Antibody Fv variants against a bacterial SnoaL-like protein

The target is a bacterial SnoaL-like domain-containing protein, and the sequence used may be one domain of it. Its binding site is built mostly from strands and loops, with a small contribution from helices, and carries many charged side chains.

Target sequence: MDVRATIDTYLRAWMQQDPDLIVTIFTDDATYHERVLQEPIRTRAGIRDYWRTKVVEGQADIDARLLNLYTATDGTTVIAEWEATFDDRVQGQRKRMREVAILEFAGEQIASLREYWASDVIG

Starting Fv: VH: QVQLVQSGAEVKKPGASVKVSCKASGYTFTEYTLHWVRQAPGQGLEWMGRIFILSGLAKYAPRLQDRVTMTRDTSTSTVYMELSSLRSEDTAVYYCARMTTFGRAYWGQGTTVTVSS VL: DVVMTQSPLSLPVTLGQPASISCKSSQSLLGPKVPNYLNWFQQRPGQSPRRLIYWASKRVSGVPDRFSGSGSGTDFTLKISRVEAEDVGVYYCMQDLHLPYTFGQGTRLEIK

Backbone model:
């Protein structure tokens, strides 16, 4: 299972601010829970639009790296932990974040992503 | 408080390489991106690229990408810009800058690189 | 690459009079309800550049209020309400939405 390559592509897409690259690692009907208590973003088209607004327009100078990667005993659930710093262009703040993502894979593509994150304003 | 201090002036011949350093202080080095901008004599500013300090990844201006390399050393809070296959048109002042997309930008003092035969 | 076009390139101004510099972008830097990623830098003789304005109209802390920026999309303006001797230098617009980041050619402000 080449889940590491998929996670590496996620972080690369984020740092390159590339909404077309990011959708390639998701299944057609994927769910993307950027706030887990709210309705998910659905489908590749929805994820592309979300990234266009949030990542391309709303962030800059995104520097991210993987910290930890865990595979659940079911063989298809992955927990990834990463850190990032970036400009929040909307609030005019440099932010540092730590995130845990729970990812459900279908083959090498993400069928479901749930984000749990904390952030600080650093500048 | 934020300071970027660059290495001294360089005189080089065409075809050589130059490596300019930029030492950062007054902030947490891994939390911000550093940019390189150059200015030929009597000319405007040209963005050369940026380096991500946390990941170590860099992005270069396309017209320079075959000749420029940016690196960092987190143990000394220093970034480096190396430009190879120098030409007379590379004669310029080279600046490092910490510049977010908002607020105050912080610039090094500049490093003059002269390429002459 | 996004081309940033400034006018005028040379701007002689009488002390105490207003000055105005135009910058046009070959691509949109976003609309009026989203931050415009247009910056104005000042470079005094012999010094490193300094940012005056970001998001088209926001002054950096410590920049005198005689400097103001306006515009959206592709057309932007920097104004100095009353030019002082310390304002001599070259002014650059710069966009930081699209890589590579690009600067205008510069406008040299001089006291006549």
């Amino acid at each position: 299972m080449d889940v590491r390559a998929t996670i590496d592509t996620y972080l690369r897409a984020w740092m390159q601010q590339d909404p077309d690259l990011i959708v390639t690692i998701f299944t057609d009907d994927a769910t993307y829970h950027e706030r887990v208590l709210q309705e998910p973003i659905r489908t590749r088209a929805g994820i592309r639009d979300y990234w266009r607004t949030k990542v391309v327009e709303g962030q800059a100078d995104i520097d991210a790296r993987l910290l930890n990667l865990y595979t659940a005993t079911d063989g298809t659930t992955v927990i990834a932990e990463w850190e990032a710093t970036f400009d929040d262009r909307v609030q005019g703040q440099r932010k540092r974040m730590r995130e845990v993502a729970i990812l459900e894979f279908a083959g090498e593509q993400i069928a479901s992503l749930r984000e749990y994150w904390a952030s600080d304003v650093i500048g | 408080q934020v300071q970027l201090v660059q290495s001294g002036a360089e005189v080089k011949k065409p075809g050589a390489s130059v490596k300019v350093s930029c030492k950062a202080s007054g902030y947490t080095f891994t939390e911000y991106t550093l940019h390189w901008v150059r200015q030929a004599p009597g000319q405007g500013l040209e963005w050369m690229g940026r380096i991500f300090i946390l990941s170590g990844l860099a992005k270069y201006a396309p017209r320079l990408q075959d000749r420029v390399t940016m690196t960092r050393d987190t143990s000394t809070s220093t970034v480096y810009m190396e430009l190879s296959s120098l030409r007379s048109e590379d004669t310029a002042v080279y600046y490092c800058a910490r510049m977010t997309t908002f607020g105050r930008a912080y610039w090094g003092q500049g490093t003059t690189v002269t390429v002459s035969s | 690459d996004v081309v940033m076009t400034q006018s005028p390139l040379s701007l002689p101004v009488t002390l105490g009079q207003p000055a105005s510099i135009s910058c046009k972008s070959s691509q949109s830097l976003l609309g009026p309800k989203v931050p415009n990623y247009l910056n104005w830098f000042q470079q005094r003789p012999g010094q490193s550049p300094r940012r005056l304005i970001y998001w088209a109209s926001k002054r950096v802390s410590g920049v005198p209020d005689r400097f103001s920026g306006s515009g959206s999309g592709t057309d932007f303006t920097l104004k100095i309400s009353r030019v002082e001797a310390e304002d001599v230098g070259v002014y650059y617009c710069m966009q930081d939405l699209h890589l590579p980041y690009t600067f205008g050619q510069g406008t040299r402000l001089e006291i006549k």

All structures and binding outcomes here are computed, not measured. Binder residues are marked HC (heavy chain) or LC (light chain) and numbered sequentially along each chain, while unmarked residues belong to the target. Each design is made from and compared with the reference, the best design so far, which is initially the starting Fv.

The first design carries HC F52W in CDR-H2, where the phenylalanine rests against the target's Met15, Asp61, Ile62 and Asp63. Against the target, this variant is predicted to perform worse than the reference. The tryptophan hydrogen bonds to the Ile62 backbone but keeps only the packing with Asp63. Although HC Thr33 gains a hydrogen bond to Asp61, the larger ring probably fits this patch less well.

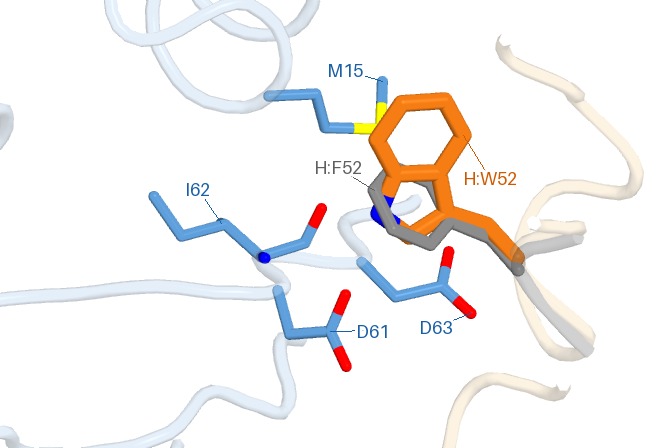
HC F52W with Met15, Asp61, Ile62 and Asp63, showing the old side chain in gray, the new one in orange and target residues in blue. In every panel, a dashed line is a polar contact in that particular model; some don't hold up in repeat predictions, and the text doesn't count them.

HC Y32F alters a CDR-H1 tyrosine that lies against Arg94 and hydrogen bonds to the Ile122 backbone. In the model, the mutation appears inconsequential for binding, and the tyrosine stays. Phenylalanine loses the hydrogen bond but still meets Arg94 and also touches Gly123, suggesting that the hydroxyl is dispensable.

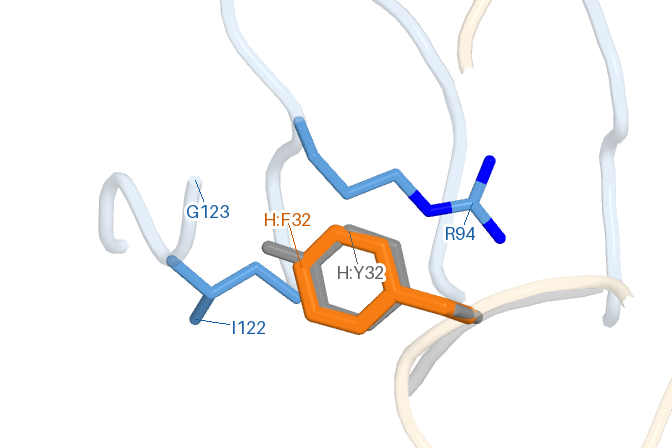
HC Y32F with target Arg94, Ile122 and Gly123.

HC S55R replaces a CDR-H2 serine that hydrogen bonds to Asp63 through both backbone and side chain. Given this mutation, the binder is expected to bind the target worse. Arginine keeps the backbone bond and reaches Met15, Ala64 and Arg65, but the side-chain bond goes, and HC Phe52 and HC Leu57 both lose Met15. The long side chain probably disrupts its neighbours' packing.

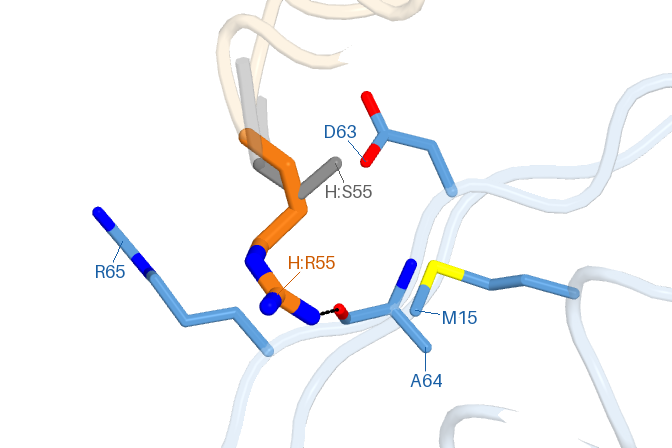
HC S55R with target Met15, Asp63, Ala64 and Arg65.

HC E31Q changes a CDR-H1 glutamate that forms a salt bridge with Arg96, touches Ile122 and bonds to Arg94 through its backbone. The variant's computed performance is on par with the reference, so it is not carried forward. Glutamine gives up the salt bridge, retains the other contacts and adds Thr85, so the charge seems not to be essential.

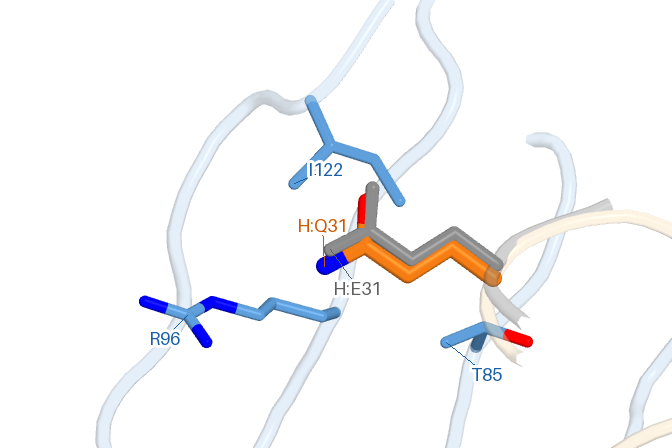
HC E31Q with target Thr85, Arg96 and Ile122.

HC F102K falls in CDR-H3, where the phenylalanine sits against Asp87, Gly92, Gln93 and Arg94. The mutation appears detrimental to predicted binding. Lysine only grazes Gly92 and Gly123, and the hydrogen bonds from HC Thr101 to Asp87 and from HC His35 to Asp61 disappear. A flexible, charged chain probably cannot replace the broad ring that seats this loop.

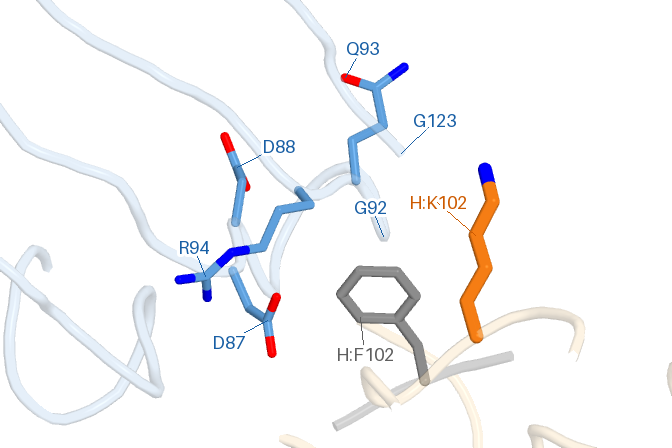
HC F102K with target Asp87, Asp88, Gly92, Gln93, Arg94 and Gly123.

HC Y32A returns to the tyrosine that contacts Arg94 and the Ile122 backbone. With this mutation, the binder is predicted to bind less well. Alanine scarcely reaches Arg94, and HC Phe52 loses contact with Ile62. Since phenylalanine is tolerated here, the ring lying against the arginine is probably the useful part.

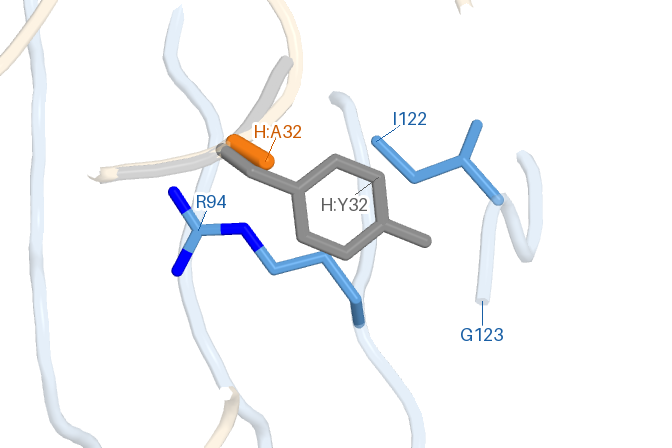
HC Y32A with target Arg94, Ile122 and Gly123.

LC G31V adds a side chain to a CDR-L1 glycine that has no lasting contact with the target. In the prediction, the variant performs better than the reference and takes its place. Valine packs against Glu57 on a target helix, and the backbone of LC Leu97 gains a hydrogen bond to Arg89. The benefit may come from the added surface, a less flexible loop, or both.

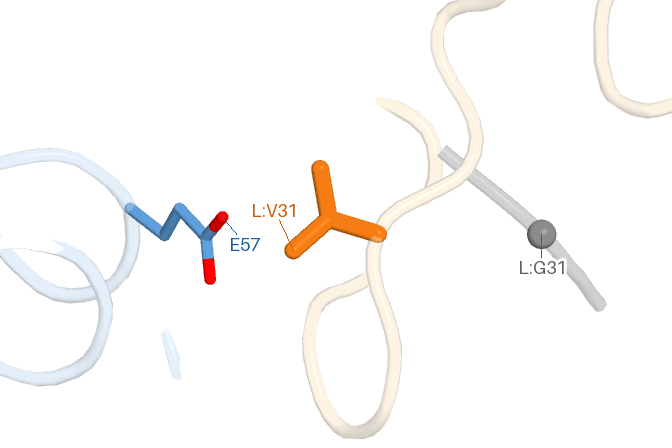
LC G31V with target Glu57, the previous binder overlaid on the new pose.

LC V31N then exchanges that valine, which leans on Glu57, for a polar residue of similar size. The mutation appears neutral for modelled binding, so valine is kept. Asparagine touches Glu57 and bonds to its backbone, and LC Pro32 and LC Lys33 also reach the helix, while LC Tyr37 and LC Leu97 lose hydrogen bonds with Arg89. These gains and losses plausibly cancel.

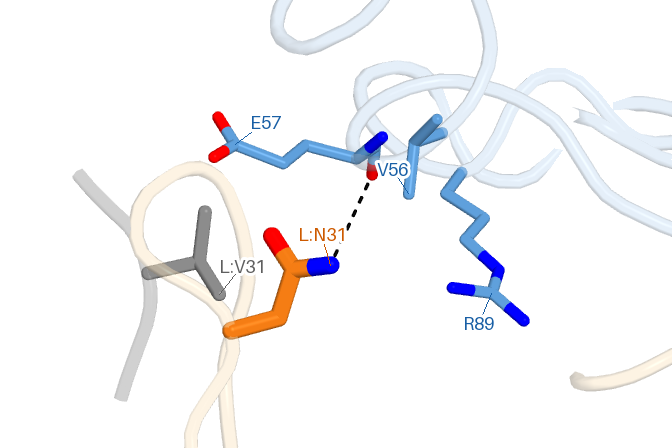
LC V31N with target Val56, Glu57 and Arg89.

HC T33K puts a positive charge in CDR-H1, where the threonine packs against Asp61. Given this mutation, the binder is expected to bind far worse. Lysine forms a salt bridge with Asp61, but HC Arg50 loses its own salt bridge and HC His35 its hydrogen bond to that residue. The aspartate already has partners, and the lysine seems to displace them.

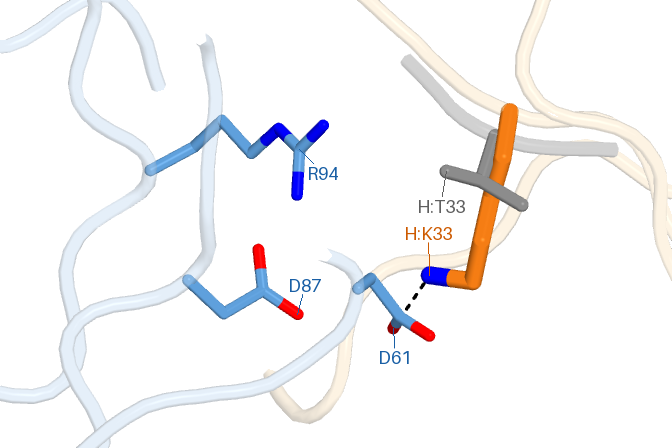
HC T33K with target Asp61, Asp87 and Arg94.

LC Y37Q replaces a CDR-L1 tyrosine that, in the reference, lies along Arg89 and hydrogen bonds to its backbone. The variant is predicted to outperform the reference and is carried forward. Glutamine still packs against Arg89, though without that bond, and LC Val34 now joins it. The slimmer side chain may let the loop settle around the arginine, but the contacts alone do not clearly explain the gain.

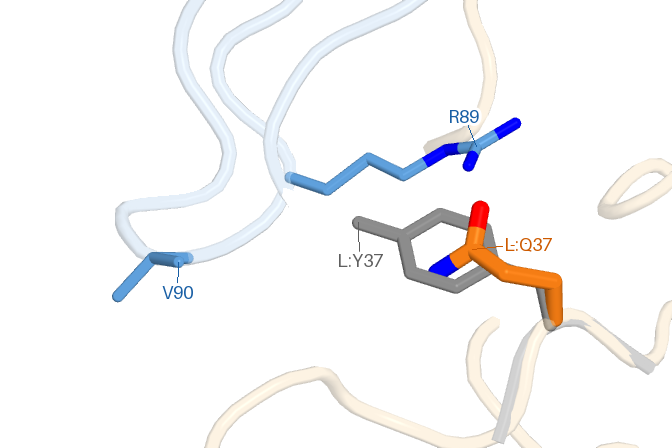
LC Y37Q with target Arg89 and Val90.

HC F52L revisits the phenylalanine that touches Met15, Asp61, Ile62 and Asp63. The mutation appears beneficial to computed binding, and this design becomes the reference. Leucine touches the same residues, while HC Leu54 stops packing against Asp63, so the contacts offer no direct explanation. Together with the tryptophan result, this suggests that the patch suits a more compact hydrophobic side chain.

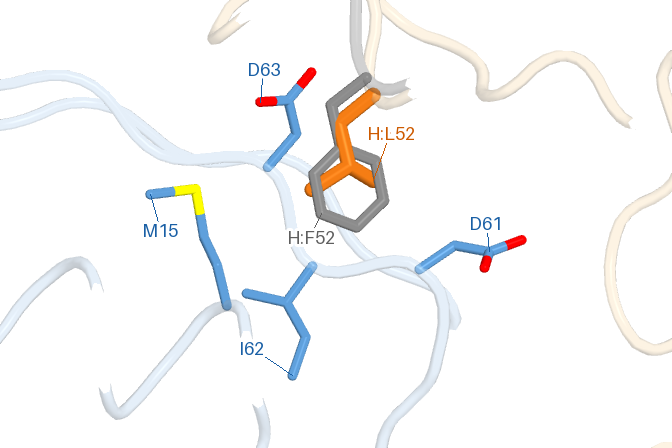
HC F52L with target Met15, Asp61, Ile62 and Asp63.

HC Y32F is tested again in the updated reference, where the tyrosine still meets Arg94 and bonds to the Ile122 backbone. With it, the binder is expected to bind much as before, and tyrosine is retained. Phenylalanine lies against Arg94, Ile122 and Gly123, again implying that the ring matters more than the hydroxyl.

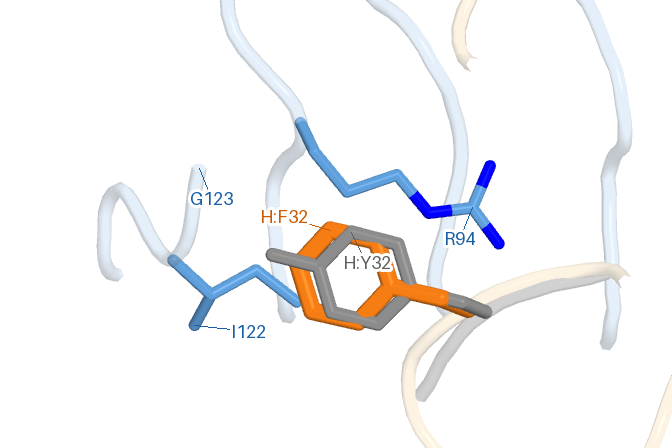
HC Y32F with target Arg94, Ile122 and Gly123.

LC P35E introduces an acid at a CDR-L1 proline that only brushes Arg89. The variant is predicted to perform on par with the reference and is not kept. Glutamate makes no stable target contact, and LC Leu97 loses its backbone bond to Arg89. This position seems too peripheral for a charge to pair with the arginine.

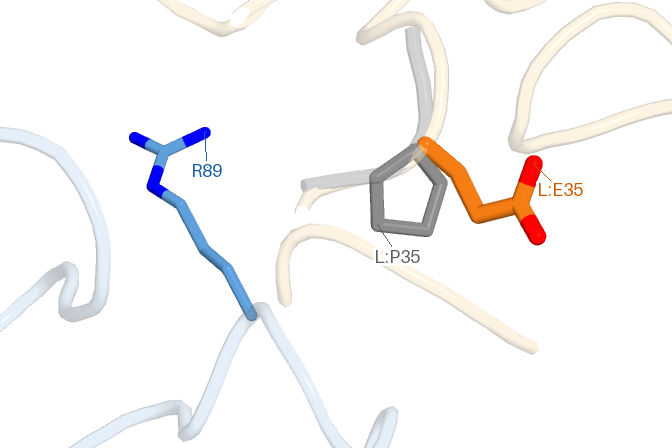
LC P35E with target Arg89.

HC L57I swaps a CDR-H2 leucine that rests on Met15 for its isomer. The mutation appears inconsequential for predicted binding, so leucine stays. Isoleucine also contacts Met15, although HC Ser55 no longer does. Either branched shape seems adequate to cover the methionine.

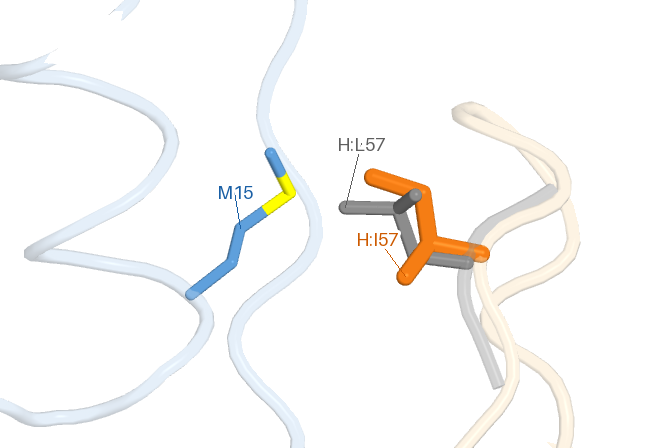
HC L57I with target Met15.

The best design overall is HC F52L + LC G31V + LC Y37Q. It is predicted to bind far better than the starting Fv, and its interface is modelled with confidence.

Final Fv: VH: QVQLVQSGAEVKKPGASVKVSCKASGYTFTEYTLHWVRQAPGQGLEWMGRILILSGLAKYAPRLQDRVTMTRDTSTSTVYMELSSLRSEDTAVYYCARMTTFGRAYWGQGTTVTVSS VL: DVVMTQSPLSLPVTLGQPASISCKSSQSLLVPKVPNQLNWFQQRPGQSPRRLIYWASKRVSGVPDRFSGSGSGTDFTLKISRVEAEDVGVYYCMQDLHLPYTFGQGTRLEIK

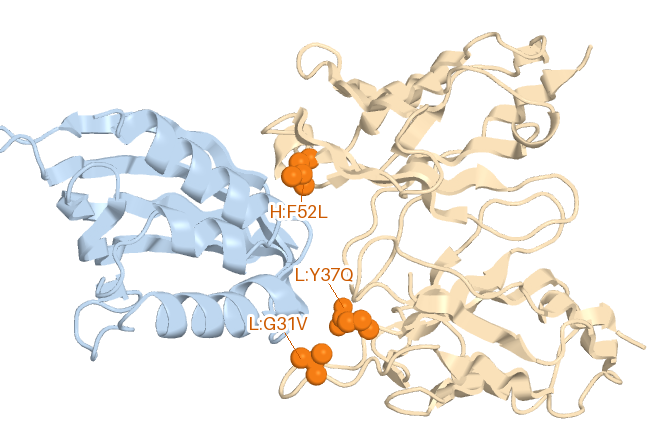
The final complex, with the target in pale blue, the binder in pale orange and the side chains that differ from the start as orange spheres.

The predictions favor a heavy chain that supplies polar partners for the target's aspartates: HC His35 and HC Arg50 for Asp61, HC Ser55 and the CDR-H2 backbone for Asp63, and HC Thr101 for Asp87. Around these, they favor aromatic rings at HC 32 and HC 102 against Arg94. Over Met15 they favor mid-sized hydrophobic side chains, with leucine at HC 52 and either leucine or isoleucine at HC 57.

On the light chain, they favor valine or asparagine over glycine at LC 31, facing Glu57, and glutamine at LC 37, which both packs against and hydrogen bonds to Arg89 in the final model. A negative charge at HC 31 or LC 35 makes little predicted difference. The models argue against tryptophan at HC 52, against losing the ring at HC 32 or HC 102, and against long basic side chains at HC 55 and especially HC 33, even with a target aspartate within reach.